Designing a minibinder against a nematode RlpA-like protein

The target was an RlpA-like double-psi beta-barrel protein from Meloidogyne, the root-knot nematodes. Its site included a stretch from Tyr32 to Ala40, the acidic Asp91 and Asp102, and a loop from Pro94 to Asn97.

The target sequence, possibly a single domain: MSNIFPLLAIFLYSSLIYGWKVNQSFRGCFTYYDTPGIGACGKQINPQREMLVAISASQWTSANPNADPICKNICVKVDYKGKSITVPVKDKCPGCNSTHIDLSKPAFAKLADLGKGHLCGATIKYIKC

The starting binder, with 63 residues and two helices: VNPFDGLSPEEREERKRAFREQLDKIAQELARLMASDDPPSHEERERIRREYRRIEERARLLN

In silico complex, binder last:
């Protein structure tokens, strides 16, 4: 008698994957910010004028934030109520939980009126720029 | 001029730890406010964000 249970167990075991990944979507909330300065990825930014996003500190893995993999040509695609933007990761958001992103002012304005300030129900995905 | 020039390696590590603790406290407070029933306005978030940025930029001088 052949035993097929071991083959199924091996197949299921190999499918366990954890953490954020390129092309993985999630549902989340978005806010905006406009504080300029040196972003966590090491470049001077102005969120009042540039298209960019700050990401929850929970997505960073490197002791040196400038060298974190999330700073290496990573963008975020945001889909909200039929509108879509793609913006580069440039900064860390200190108050964001893992599904909350903090968009630059002009990026937020592409999705919604600035007076809304904080919106949920977006589909958010990391991609290579 | 770097205000941290002249610190010993031990003093540098202590100052780095102090900055990390300060930044962590600010981030935790902002996260608590964001999770509350009455989360902060954009202006309130920006005031806290500016303080965080100021400390973050000063800490960068230790590297």
């Amino acid at each position: 008698m052949s035993n097929i249970f071991p083959l199924l167990a091996i197949f299921l075991y190999s499918s366990l994957i954890y953490g954020w990944k390129v092309n993985q979507s999630f549902r989340g909330c978005f806010t905006y910010y406009d504080t300029p300065g040196i972003g966590a990825c090491g470049k001077q930014i102005n969120p009042q004028r540039e298209m960019l996003v700050a990401i929850s500190a929970s997505q960073w893995t490197s002791a040196n934030p400038n060298a974190d993999p999330i700073c290496k040509n990573i963008c975020v695609k945001v889909d909200y109520k039929g509108k879509s933007i793609t913006v580069p990761v440039k900064d860390k958001c200190p108050g964001c939980n893992s599904t909350h992103i903090d968009l630059s002012k002009p990026a937020f304005a592409k999705l919604a009126d600035l007076g809304k300030g904080h919106l949920c129900g977006a589909t958010i995905k990391y991609i290579k720029c | 001029v770097n205000p941290f020039d002249g610190l010993s390696p031990e003093e540098r590590e202590e100052r780095k730890r102090a900055f990390r603790e300060q930044l962590d406290k600010i981030a935790q407070e902002l996260a608590r406010l964001m999770a509350s029933d009455d989360p902060p306005s954009h202006e309130e978030r920006e005031r806290i964000r500016r303080e965080y940025r100021r400390i973050e930029e000063r800490a960068r001088l230790l590297n």

All structures here were modeled, and every effect on binding is a prediction, with nothing measured. Each candidate added swaps to the parent, the best design at that point, and was compared with it.

The first candidate was Ala31Asn/Arg49Phe/Arg53Met. Binder Ala31, in the first helix, lay against target Gly95, and both arginines, in the second, formed salt bridges with target Asp91. It ranked far worse, and no reliable binding arrangement emerged. Losing both positive charges was a plausible cause, though the swaps could not be separated.

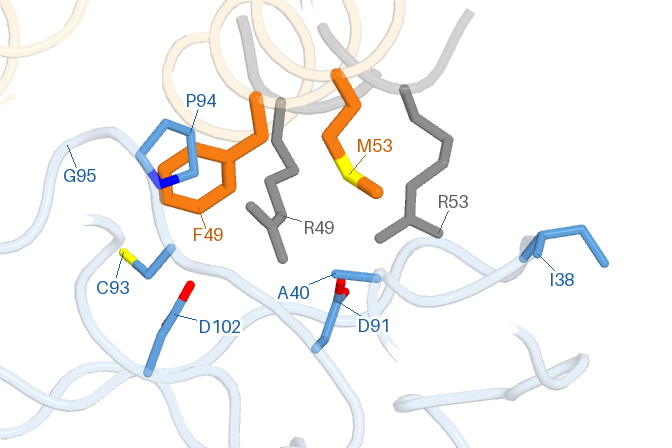
Arg49Phe/Arg53Met near target Asp91, Pro94 and Asp102, with old side chains gray, new ones orange and target residues blue. The close-ups each come from a single predicted structure, whose polar contacts are dashed; some don't hold up in repeat predictions, and the text doesn't count them.

Ala31Leu enlarged the binder side chain resting on target Gly95. Predicted affinity rose, and this became the parent. Leucine kept that contact and reached target Cys96, probably covering loop surface that alanine was too short to bury.

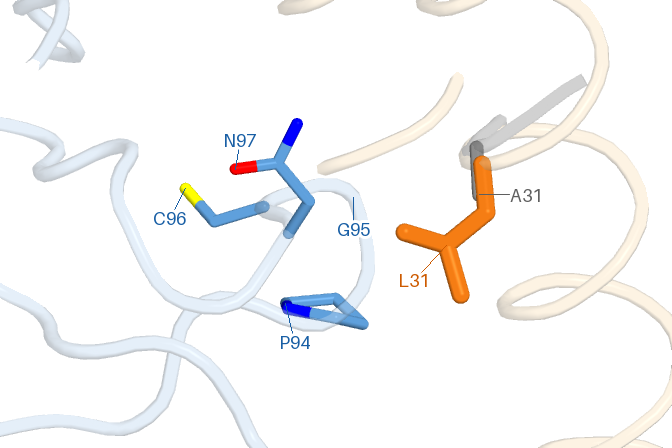
Ala31Leu beside target Pro94, Gly95, Cys96 and Asn97.

Arg49Glu reversed a central charge. The arginine had touched target Tyr33, Thr35 and Pro94, hydrogen-bonded to the Lys92 backbone and paired with Asp91 and Asp102. The swap was predicted to destabilize the complex severely. Glutamate lost those contacts and sat near target Asp102, where like charges would repel. Binder Arg45 picked up a salt bridge to that aspartate, evidently a poor substitute.

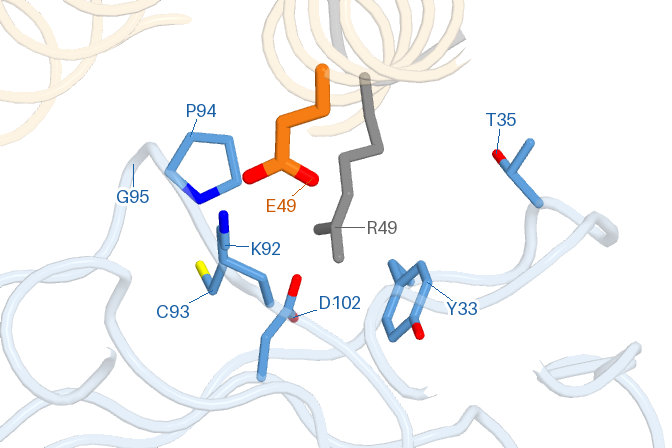
Arg49Glu among target Tyr33, Thr35, Lys92, Pro94 and Asp102.

In Leu31Tyr/Glu46Lys/Arg53Lys, the outgoing leucine covered target Gly95 and Cys96, the glutamate hydrogen-bonded to Asp34 and Thr35, and the arginine engaged Thr35, Pro36 and Asp91. The candidate ranked worse. Tyrosine reached target Asn97, and the lysines at 46 and 53 paired with Asp34 and Asp91 respectively. However, the hydrogen bonds from binder position 46 vanished, as did those from His42 and Arg60, perhaps outweighing the gains.

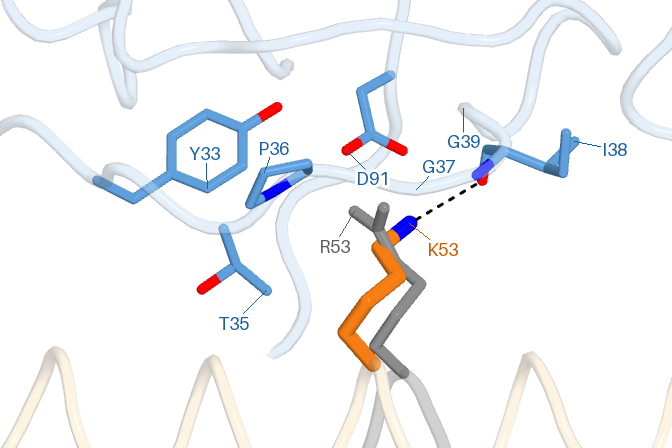
Arg53Lys near target Thr35, Pro36, Ile38 and Asp91.

Ala27Ser added a hydroxyl where the binder's first helix met target Pro94. The ranking was essentially unchanged, and the parent stayed. Serine hydrogen-bonded to the proline's backbone, which may only have repaid the cost of displacing water.

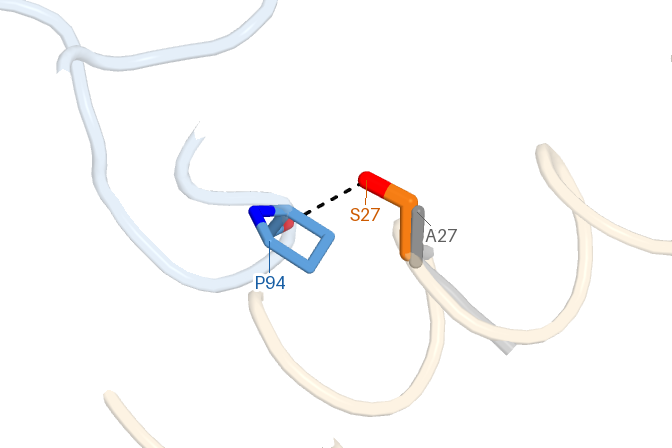
Ala27Ser beside target Pro94.

Ala27Glu/Leu30Phe/Arg60Phe changed both helices. Binder Ala27 touched target Pro94, Leu30 touched Gly95, and Arg60 lay on Ile38 while bonding to the backbone there and at Gly39. Predicted affinity rose, and all three swaps were carried forward. Glu27 stayed on the proline, Phe30 spanned target Pro94 and Gly95, and Phe60 covered Ile38, Gly39 and Ala40. Binder Leu31 and Met34 also gained loop contacts. Flat rings likely suited these glycine-containing surfaces, but no single swap could take the credit.

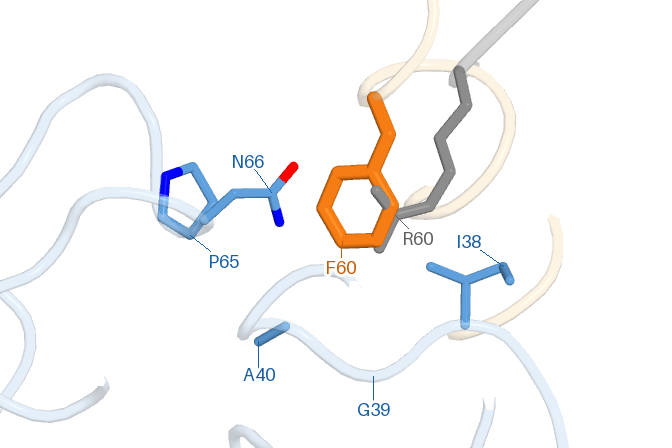
Arg60Phe beside target Ile38, Gly39 and Ala40.

His42Leu replaced a ring that rested on target Tyr32, near the start of the binder's second helix. It ranked worse than the new parent. Leucine only grazed target Tyr32, Tyr33 and Asp34, and binder Glu46 lost some of its hold nearby. Histidine's flat, polar ring probably fitted this edge better.

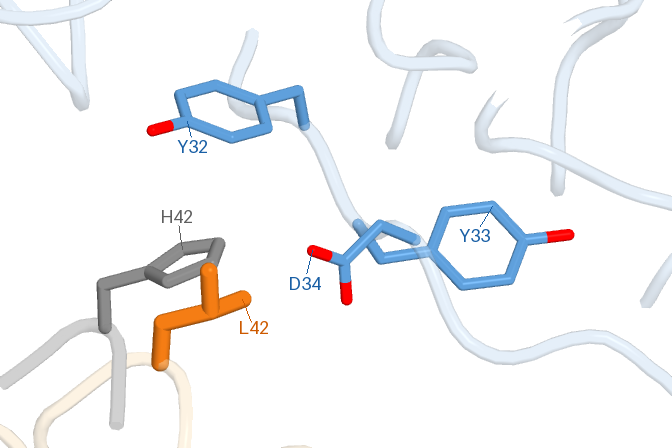
His42Leu near target Tyr32, Tyr33 and Asp34.

Arg53Leu removed a salt bridge to target Asp91 and hydrogen bonds to the backbone of Thr35 and Pro36. Predicted affinity fell. Leucine found no lasting contact, and binder Arg49 slipped off target Thr35 and Pro94. The position seemed to need a long, positive hydrogen-bond donor.

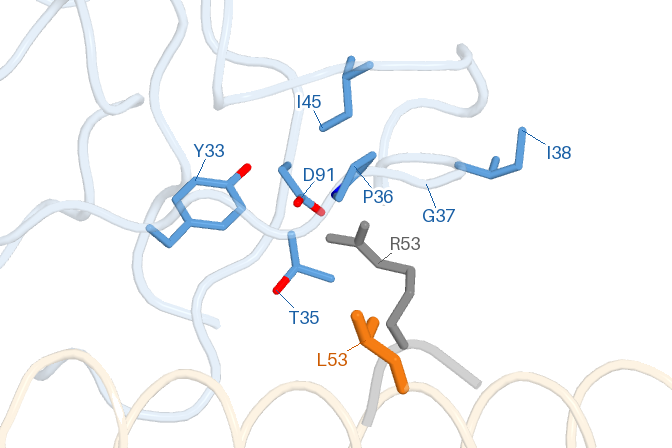
Arg53Leu near target Thr35, Pro36 and Asp91.

Next came Glu46Trp/Arg53Lys/Phe60Asn, at residues that respectively met target Tyr33 to Thr35, paired with Asp91, and covered Ile38 to Ala40. The complex was predicted to be much less stable. Tryptophan settled against target Tyr32 and Tyr33, and lysine kept the salt bridge, but asparagine had no consistent partner. Uncovering the Ile38 patch may have contributed, along with the lost bonds to Asp34 and Thr35.

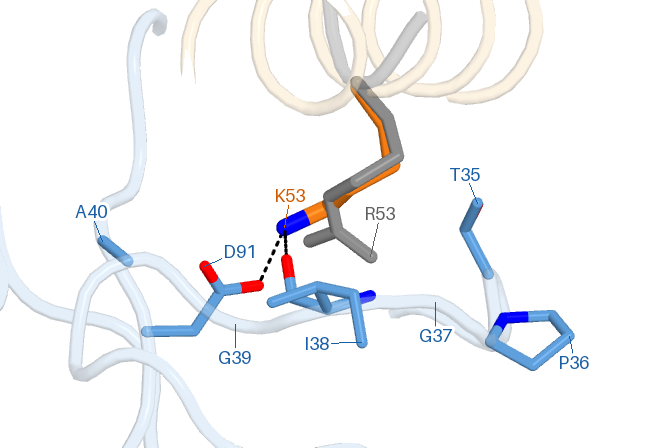
Arg53Lys near target Thr35, Pro36, Ile38 and Asp91.

Glu46Gln neutralized a side chain that hydrogen-bonded to target Asp34 and Thr35 despite sharing the aspartate's charge. Predicted affinity held about level, so the parent was retained. Glutamine stayed on target Tyr33 and bonded to the Tyr32 backbone instead. Relief from repulsion may have balanced the bonds given up.

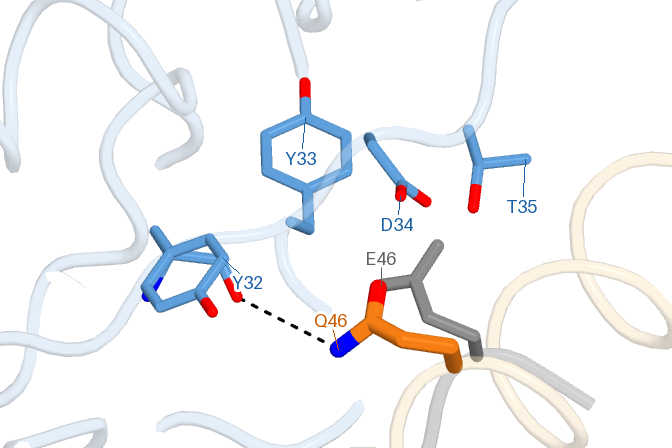
Glu46Gln beside target Tyr32, Tyr33, Asp34 and Thr35.

Glu27Pro/Arg50Phe/Phe60Met altered the binder's contacts with target Pro94, Thr35 and the Ile38 patch, respectively. This candidate ranked far below the parent. Pro27 still touched target Pro94, but Phe50 lost hold of Thr35, and Met60 moved to Pro65. Besides the lost packing, proline could have strained the first helix, since it lacks a backbone hydrogen-bond donor.

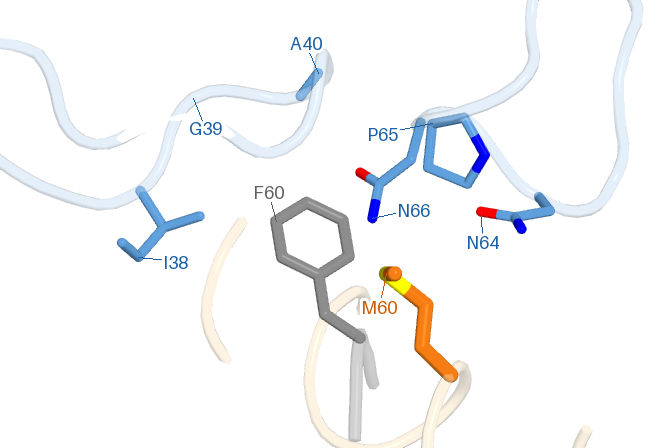
Phe60Met near target Ile38, Gly39, Ala40 and Pro65.

Leu31Lys/Arg49Tyr/Arg50Asn replaced the leucine on target Gly95 to Asn97, the arginine bridging Asp91 and Asp102, and the arginine on Thr35. Predicted affinity fell sharply. Lysine no longer touched target Asn97, while asparagine added a hydrogen bond to Thr35. Tyrosine preserved the arginine's packing and hydrogen-bonded to target Asp91, but could form no salt bridges. As with Arg49Glu, the missing positive charge was a likely culprit.

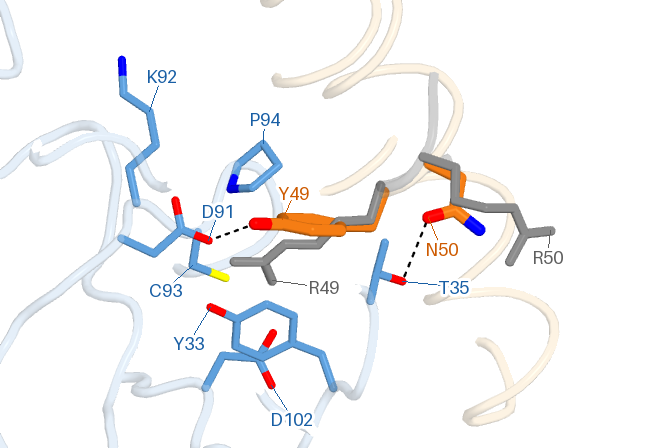
Arg49Tyr/Arg50Asn near target Tyr33, Thr35, Asp91, Pro94 and Asp102.

In Met34Glu/Glu46Met/Glu57Asp, the original residues lay on target Gly95, Tyr33 to Thr35, and Ile38, in that order. The combination was predicted to destabilize the complex greatly. Binder Glu34 hardly met the glycine, Met46 packed without hydrogen bonding, and the shorter Asp57 kept its bond to the target Ile38 backbone but lost the packing. These losses probably added up.

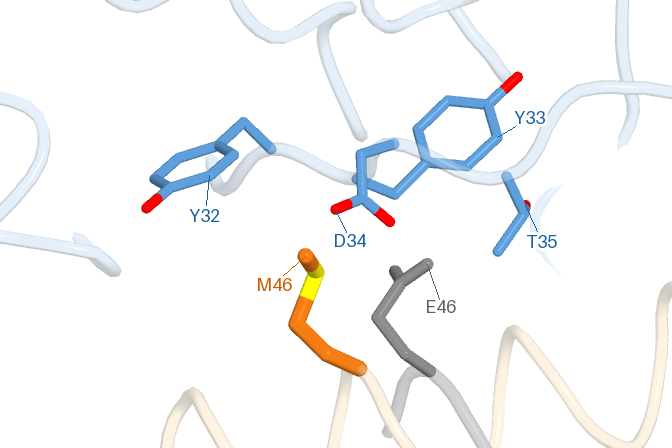
Glu46Met beside target Tyr32, Tyr33, Asp34 and Thr35.

Phe30Ser/Leu31Tyr/Glu57Pro changed two residues covering the target's Pro94 loop and the glutamate bonded to its Ile38 backbone. It ranked much worse. Serine only brushed the loop, tyrosine touched target Gly95 and Cys96 but missed Asn97, and proline made no persistent contact. Reduced loop coverage and a disturbed second helix were both possible causes.

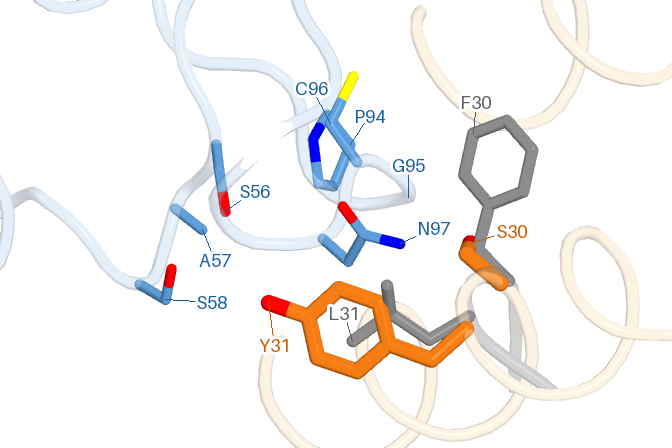
Phe30Ser/Leu31Tyr beside target Pro94, Gly95, Cys96 and Asn97.

Met34Leu exchanged the flexible binder side chain on target Gly95 for a branched one. Predicted affinity dropped. Leucine touched the same glycine, so the contacts did not explain the difference.

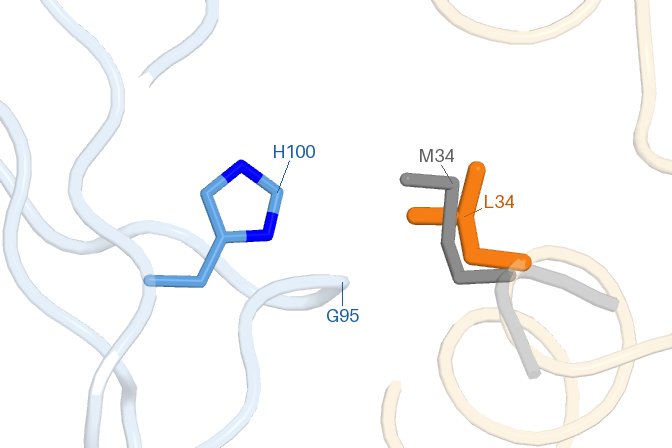
Met34Leu near target Gly95 and His100.

Phe30His/Glu57Leu/Asn63Asp replaced the ring over target Pro94 and Gly95, the glutamate on Ile38, and the binder's terminal asparagine, which hydrogen-bonded to target Asn64. The result ranked far worse. Histidine kept only target Gly95, and neither Leu57 nor Asp63 held a stable contact. Binder Met34, Arg49 and Arg53 also lost packing, suggesting a broadly loosened interface.

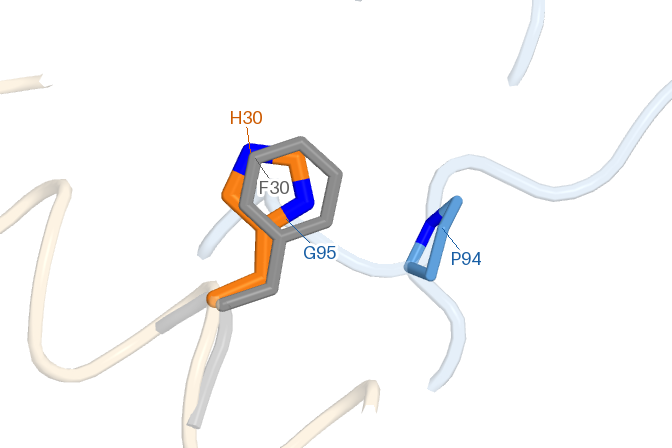
Phe30His beside target Pro94 and Gly95.

The best design overall was therefore Ala27Glu/Leu30Phe/Ala31Leu/Arg60Phe. It ranked far better than the start, and its interface was modeled with confidence.

The final sequence: VNPFDGLSPEEREERKRAFREQLDKIEQEFLRLMASDDPPSHEERERIRREYRRIEERAFLLN

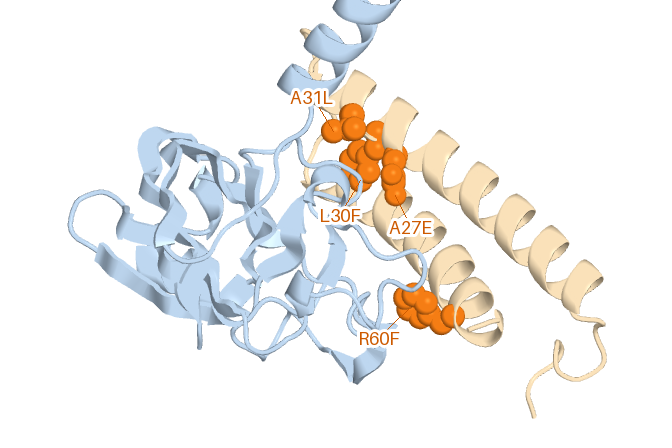
The final complex, with the target pale blue, the binder pale orange and side chains that differ from the start as orange spheres.

For this target, the predictions favored a positively charged center flanked by hydrophobic packing. Binder Arg49 and Arg53 carried the center, with both reaching target Asp91 and Arg49 also meeting Asp102. On one flank, Phe30, Leu31 and Met34 covered the target's Pro94 loop, and on the other, Phe60 covered its Ile38 patch. Single swaps supported leucine at 31, methionine at 34 and histidine at 42, whereas the phenylalanines, Arg50 and Glu57 were only tested in combinations. Binder position 46 tolerated glutamate or glutamine, and position 27 accepted alanine, serine or glutamate.

The predictions disfavored removing either central positive charge, especially by putting an acid at 49, and gave no support to lysine at 53. Small or polar replacements for the flanking hydrophobic residues, and prolines within the helices, appeared only in candidates that ranked far worse. An extra hydrogen bond or salt bridge was not enough on its own to raise predicted affinity.